User: What is the target, and where does the binder sit on it?

Model: It is a putative 2-pyrone-4,6-dicarboxylic acid hydrolase from Paraburkholderia, possibly a single domain of it. The site comprises an exposed strand edge, the helices on either side, and nearby loops.

User: Here is the target: MSAQTLAHVRALKWHVEVHAEAARLPRIVEPLLDAGVNVVVDHFGRPDPDSGVRDAGFRRLLELAETRRVWVKISAAYRNRRQLRPNDDDAHEAFRLLKAAFGLHRLMWGSDWPHTQFEAHESFAHALALLRALLPVDEERKVVLADTPARLYMFEKCDSPGALQGKVG

And the starting 64-residue minibinder: DIYFKIKIELGEGESMYIYADPDGNFHVEFVFSENDEVIAKLIIVVPKDNLKELIELIKEVLNS

This is the structural model for those sequences.
């Protein structure tokens, strides 16, 4: 993506959402931040399934929380695994560190859109169950579901329609 | 649940997709691949009322 394109994104106050493995994130996110662009990182930051939260790219992502221009989506935990498993210990560990570094006002829940409703309805139910397990306190969950995405949209538009991330399409 | 995507190949393992999300906002999605494997996606989320600005962005991408 060219510097001229990024200048347009910044001037229009649009954000860039990034989907990449954690190892690639610093090389993608840092130039976007240098260009003055707000960044949303998908899927817990996709730490390597073997090293988990010890992944150097994931640890660098945690440091980038200091910029206050990075958000992380709590979505699609299954994308951070080699194979399906019955437990979510990896998601809990990653979330604990993300919450500590970013705070709830830089975290948001999002569906893995676009995907077919028919193929993903069970996965969506599991994603919501995971969110309730990660944040059992209703008020904290409301921040991730509603307040964080609403603030990000208001920053972009100077008005706030209040749209929630994570609608099932 | 109907998806409509415009795909534009930019060469060198790079493609651009343009589509609307369920809320009506536009996505400009750059997909980067190496050896036919997707390694990264960058998505610019464009509010639905910024169609003119979206068109100018697309023109700029295609001219670079």

How do they meet?

Model: The binder's fourth strand pairs with the target's strand through backbone hydrogen bonds to target H15, E17 and H19. The binder's helix lies against the target's first helix and W14, while another patch covers target W113. All structures and outcomes here come from computation and remain unverified by measurement.

User: The starting binder is the first parent sequence. Does the mutant with I39->V, V46->I and E60->F bind more tightly than it does?

Model: No, it is predicted to bind less tightly. Binder positions 39 and 46 keep their contacts with target R24 and W14. In the helix, F60 rests against target Q4, T5 and H8, but cannot make the glutamate's hydrogen bonds to T5 and H8. That loss may contribute, though three substitutions share the result.

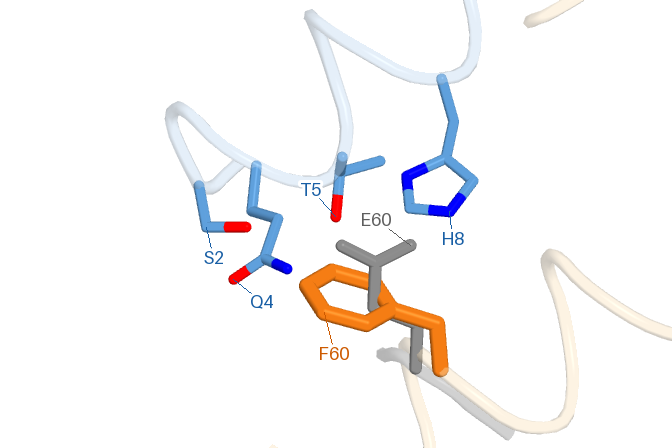
E60->F beside target S2, Q4, T5 and H8, with the old side chain gray, the new one orange and target residues blue. Dashes in these pictures mark polar contacts in a single prediction; a bond that most other predictions lack is treated as absent in the text.

User: After Y19->L and N50->G, does binding go down?

Model: Yes, predicted binding goes down. The binder's loop residue N50 hydrogen-bonds to target W14 and lies against it, whereas glycine, with no side chain, hardly reaches it. Binder L19 gives up the tyrosine's faint contact with target W113 and P114. A looser hold on W14 is a plausible cause, and the parent sequence stays.

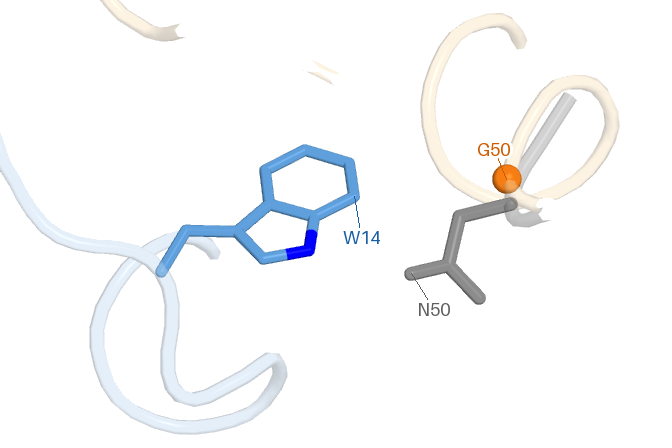
N50->G beside target W14.

User: Weaker or stronger: the binder with F30->M and I39->Q?

Model: Much weaker, in the prediction. Binder F30, on the third strand, covers target M1, which the flexible methionine only brushes. Q39 gains a hydrogen bond to target R24, but an exposed bond competes with water and may be worth little. Replacing two strand-favoring hydrophobic residues could also unsettle the binder's sheet.

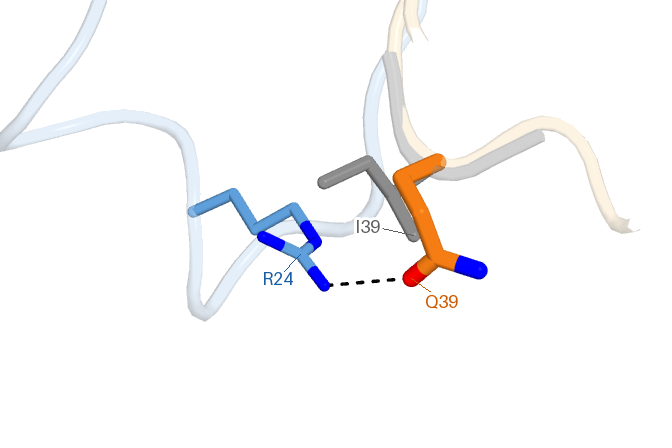
I39->Q beside target R24.

User: Do Y19->W, I39->R and I43->L reduce binding?

Model: Yes, they are predicted to reduce it. Binder R39 forms a salt bridge with target E21, but also brings a positive charge close to target R24, which may offset the gain. W19 finds no lasting contact, and L43 keeps the backbone bond to target E17. Elsewhere, binder P22 loses target W113, and I44 loses target M1 and V9.

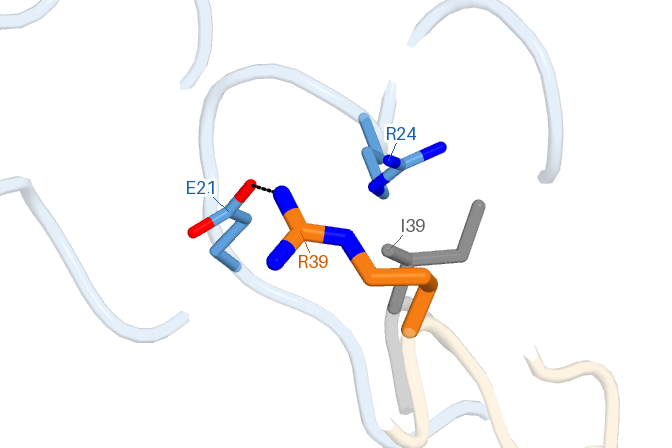
I39->R beside target E21 and R24.

User: Estimate whether D1->E, H27->F and L54->F improve, impair or maintain binding.

Model: They likely impair it greatly, and no reliable bound arrangement is predicted. In the parent sequence, H27 lies against target W113, L54 grazes target W14, and D1 has no consistent partner. The phenylalanines might crowd the interface or the binder's core, but there are no trustworthy new contacts to judge by.

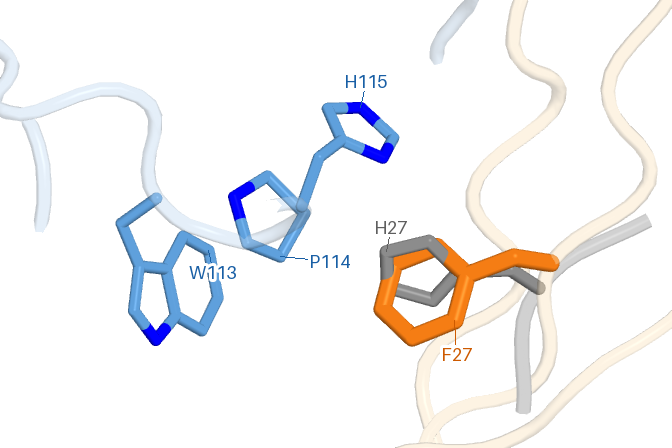
H27->F with target W113, P114 and H115.

User: Is binding lower or higher after K41->H, I44->S and V45->Y?

Model: Lower, by prediction. All three lie on the binder's pairing strand. I44 contacts target M1, V9 and W14, a hydrophobic patch that small, polar serine probably serves poorly. H41 keeps the backbone bond to target H19, but Y45 loses the one to target H15. The binder shifts, gaining hydrogen bonds to target S2 while losing contacts with target M1 and W113.

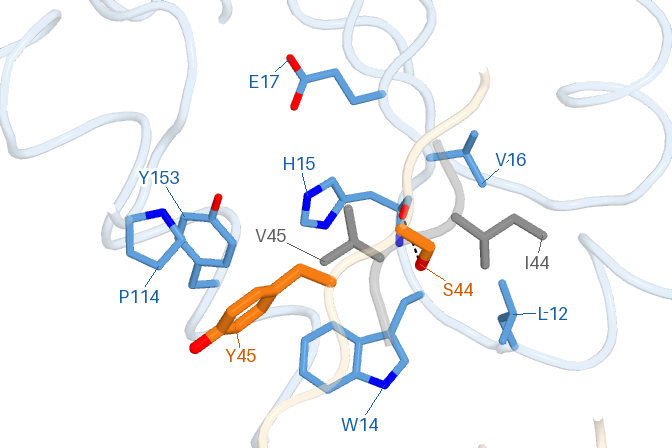
I44->S and V45->Y among target L12, W14, H15, V16, E17, P114 and Y153.

User: Does the mutant with A40->E, V45->P and N50->Q bind more tightly than the parent sequence?

Model: Yes, it is predicted to bind far more tightly, and it becomes the parent sequence. Binder E40 reaches target I28, which alanine only skims. P45 still lies against target H15 but has no amide hydrogen to donate, and the backbone bond there disappears; its ring may compensate by stiffening the strand's end. Q50 preserves the hydrogen bond to target W14. No single substitution can take the credit.

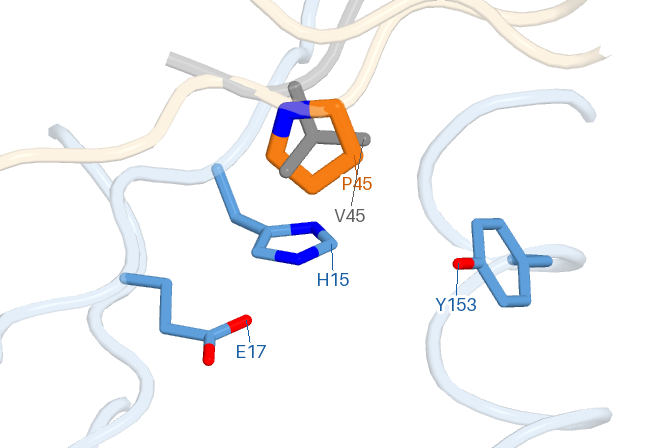
V45->P beside target H15, E17 and Y153.

User: With I44->S, Q50->E and E53->M, does binding go down?

Model: Yes, predicted binding drops sharply, leaving no dependable model of the complex. All three binder positions contact target W14 in the parent sequence: I44 from the strand, Q50 from the loop and E53 from the helix. Disturbing them together probably dismantles the pocket around that ring.

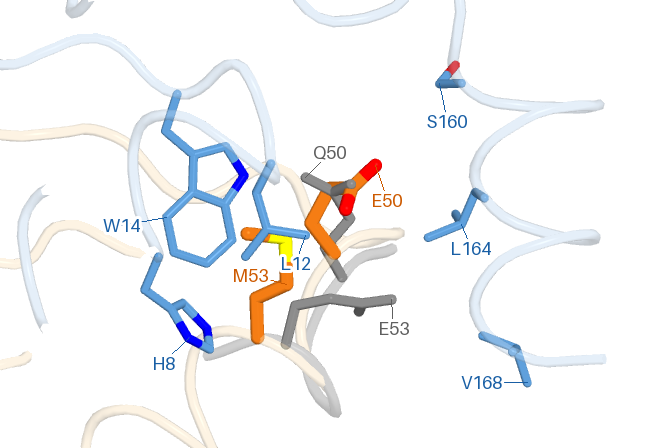
E53->M and Q50->E, with the mutant laid onto the earlier design's pose, near target H8, L12, W14, S160, L164 and V168.

User: Weaker or stronger with K41->Y and P47->T?

Model: The prediction is much weaker, again without a credible docked structure. In the parent sequence, K41 bonds to target H19 through its backbone, and loop residue P47 touches target K157. Tyrosine may fit badly, or the loop may need proline's rigidity, but the contacts cannot settle it.

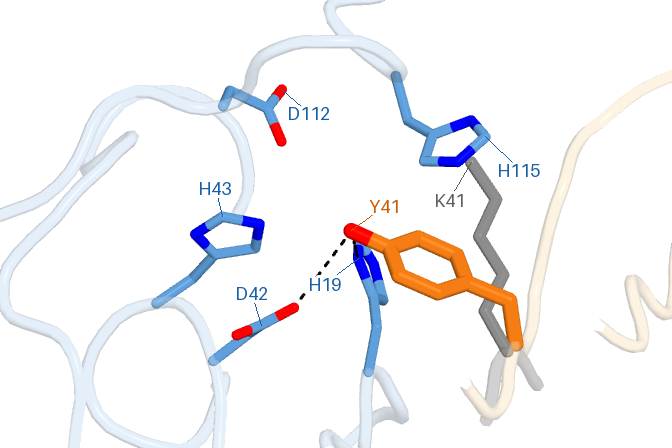
K41->Y with target H19, D42, H43, D112 and H115.

User: Do L57->F and V61->M reduce binding?

Model: No, predicted binding holds about level, so the parent sequence stays. On the binder's helix, L57 touches target H8 and W14, and the larger F57 adds target T5 and V9. M61 also settles against target T5, while binder E53 loses target W14. The broader contact brings no net gain in this pairing.

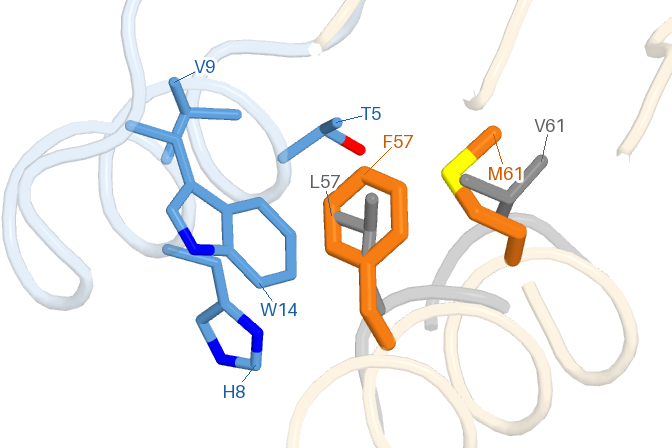
L57->F and V61->M beside target T5, H8, V9 and W14.

User: Would you expect I39->V with L57->F to improve, impair or maintain binding?

Model: It likely improves predicted binding, and both substitutions enter the parent sequence. Binder F57 again spans target T5, H8, V9 and W14, a surface that suits a broad aromatic ring. V39 keeps the contact with target R24. Binder I44 gains target V16, while L42 loses target M1. Since F57 gives no gain alongside M61, the benefit may depend on having V39 or on keeping V61.

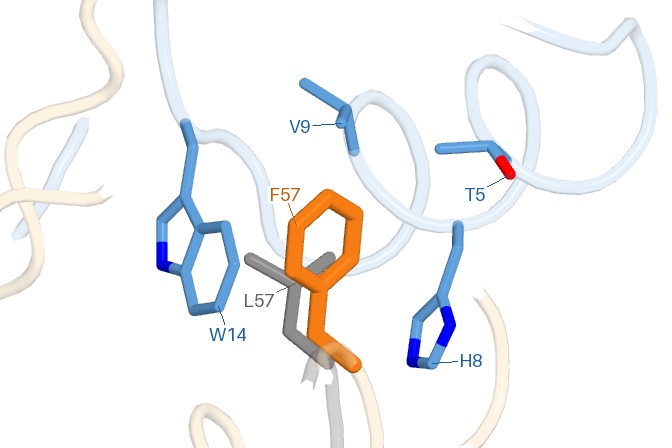
L57->F against target T5, H8, V9 and W14.

User: Is binding lower or higher after D1->R, E40->D and E60->Q?

Model: Neither; it is predicted to be essentially the same, and none is kept. Binder D40 retains target I28, adds target A20 and forms a salt bridge with target R24. Q60 hydrogen-bonds to target T5, where E60 now makes only light contact, and R1 just grazes target W113. These exposed polar gains may merely repay the cost of shedding water.

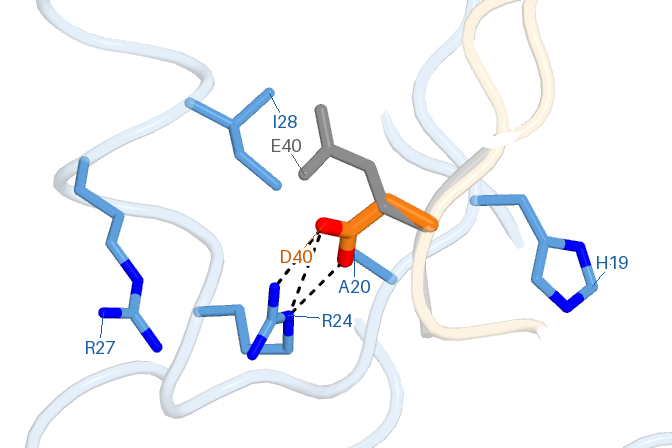
E40->D among target H19, A20, R24, R27 and I28.

User: Does the mutant with S15->I, L54->M and E60->F bind more tightly than the parent sequence?

Model: No, about as tightly in the prediction, so the parent sequence stands. Binder position 15 stays clear of the target, and position 54 still only brushes target W14. F60 covers target Q4, T5 and H8. Unlike in the starting binder, E60 has no hydrogen bonds to the target to lose, which may explain why phenylalanine is tolerated here.

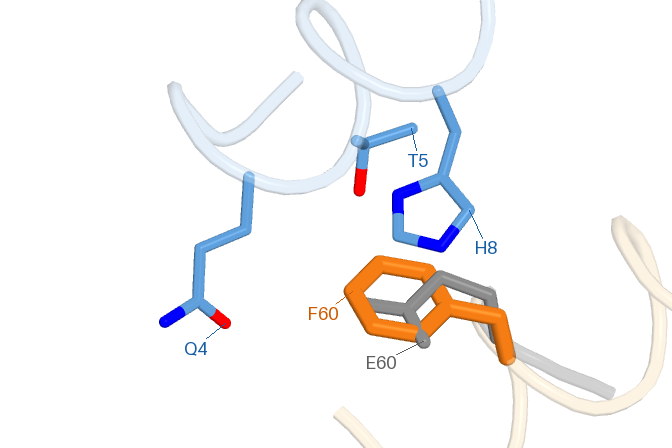
E60->F beside target Q4, T5 and H8.

User: After E40->A, P45->I and V46->I, does binding go down?

Model: Yes, the computed binding falls a long way. Binder A40 scarcely reaches target I28, and I45 neither sits firmly on target H15 nor restores the backbone bond. I46 still meets target W14. This suggests that E40, P45 or both matter, although I46, present in an earlier weaker mutant, could contribute.

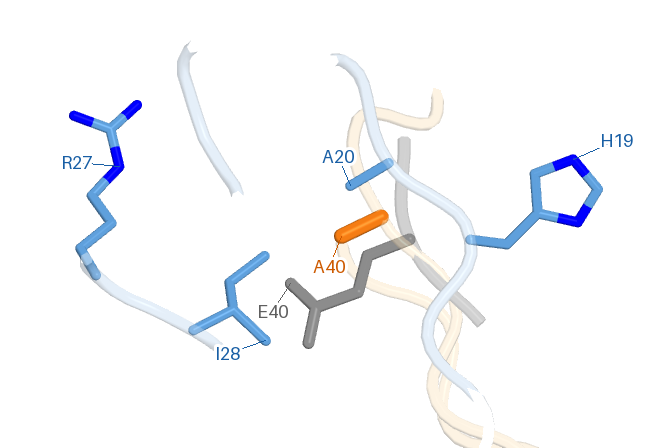
E40->A near target H19, A20, R27 and I28.

User: Weaker or stronger: the binder with V39->W, L42->I and V61->T?

Model: Far weaker, as modelled. Binder L42 contacts target V16 and V18, but isoleucine, which branches closer to the backbone, keeps only V18. Binder I44 also loses target V16. W39 still meets target R24, yet that arginine's salt bridge with binder E34 vanishes, perhaps displaced by the bulky ring. T61, like valine, hardly touches target T5.

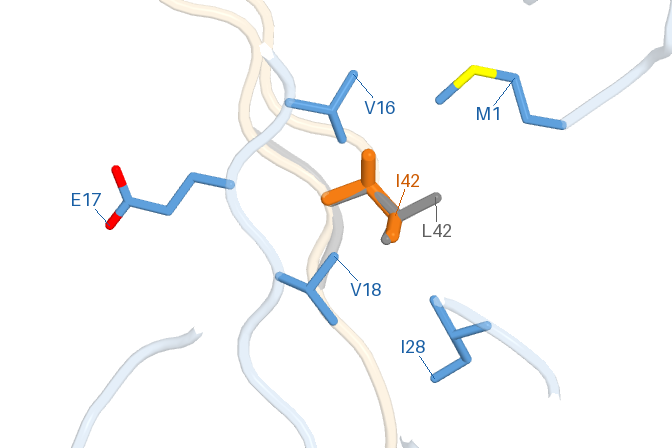
L42->I among target M1, V16, E17, V18 and I28.

User: Do D1->S and E56->D reduce binding?

Model: No, binding is expected to hold, and the parent sequence is unchanged. Binder position 1 has no stable target contact in either form, and position 56 remains at the fringe of target H8. Both seem too peripheral for these modest substitutions to matter.

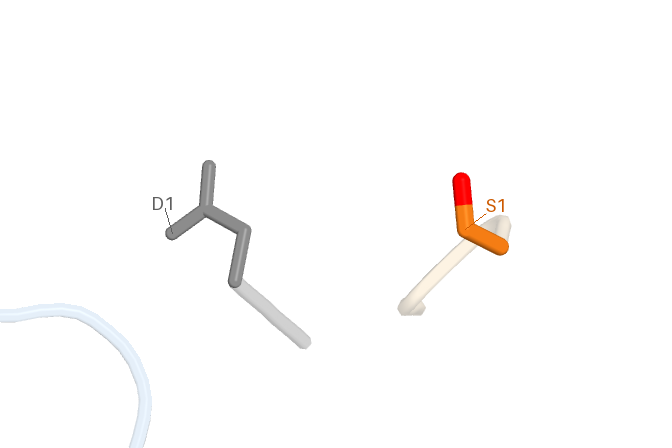
D1->S, with the old binder laid onto the new pose and no target residue close enough to be drawn.

User: Estimate whether Y19->M and E40->G improve, impair or maintain binding.

Model: They likely impair predicted binding severely. In this parent sequence, Y19 lies against target W113 and P114, and methionine loses both. Binder G40 gives up target I28, and glycine's flexibility may also loosen the pairing strand. Either loss could be responsible.

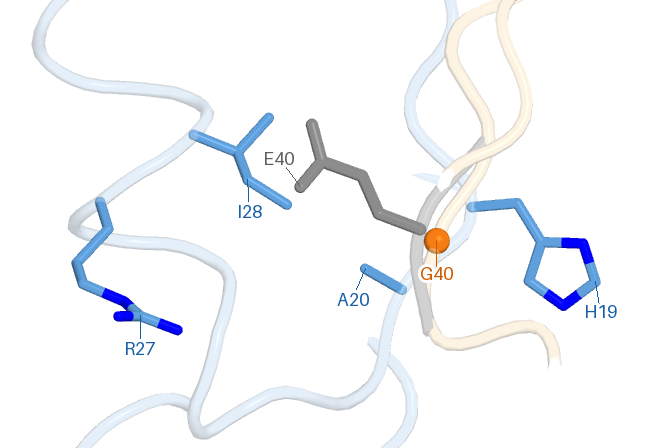
E40->G near target H19, A20, R27 and I28.

User: Which design is best overall?

Model: The one carrying I39->V, A40->E, V45->P, N50->Q and L57->F. It is predicted to bind far better than the starting binder, with a confidently modelled interface.

Its sequence is: DIYFKIKIELGEGESMYIYADPDGNFHVEFVFSENDEVVEKLIIPVPKDQLKELIEFIKEVLNS

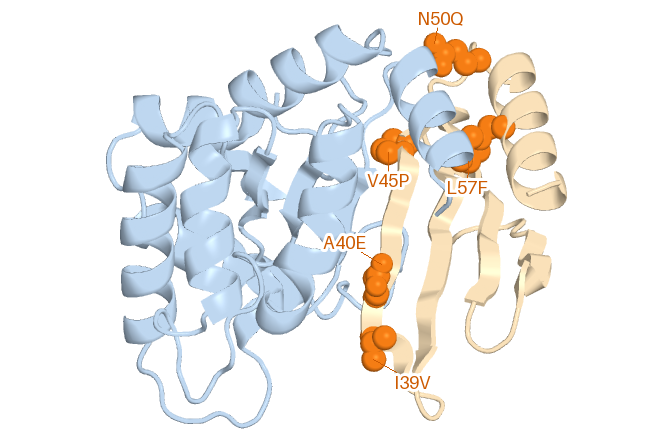
The whole final complex, with the target pale blue, the binder pale orange and side chains that differ from the start as orange spheres.

User: What does this target want from a binder?

Model: The predictions favor a strand that pairs with target E17 and H19 through the backbones of binder I43 and K41, with hydrophobic L42 and I44 covering target V16, V18 and W14. Target W14 is further enclosed by binder V46, a hydrogen-bonding amide at 50, E53 and aromatic F57, which also spans the target's first helix. Binder F30 covers target M1, while Y19, D21 and P22 meet target W113.

Near target R24 and I28, the favored designs have a compact hydrophobic residue at 39 and an acidic one at 40, with binder E34 supplying a salt bridge. Proline at 45 accompanies the largest predicted gain. Binder positions 1, 15 and 56 appear tolerant.

The predictions argue against serine at 44, glycine at 40 or 50, long polar or bulky residues at 39, and replacing Y19. These lessons all come from combined substitutions, so each is an inference, and extra contacts alone do not ensure stronger predicted binding.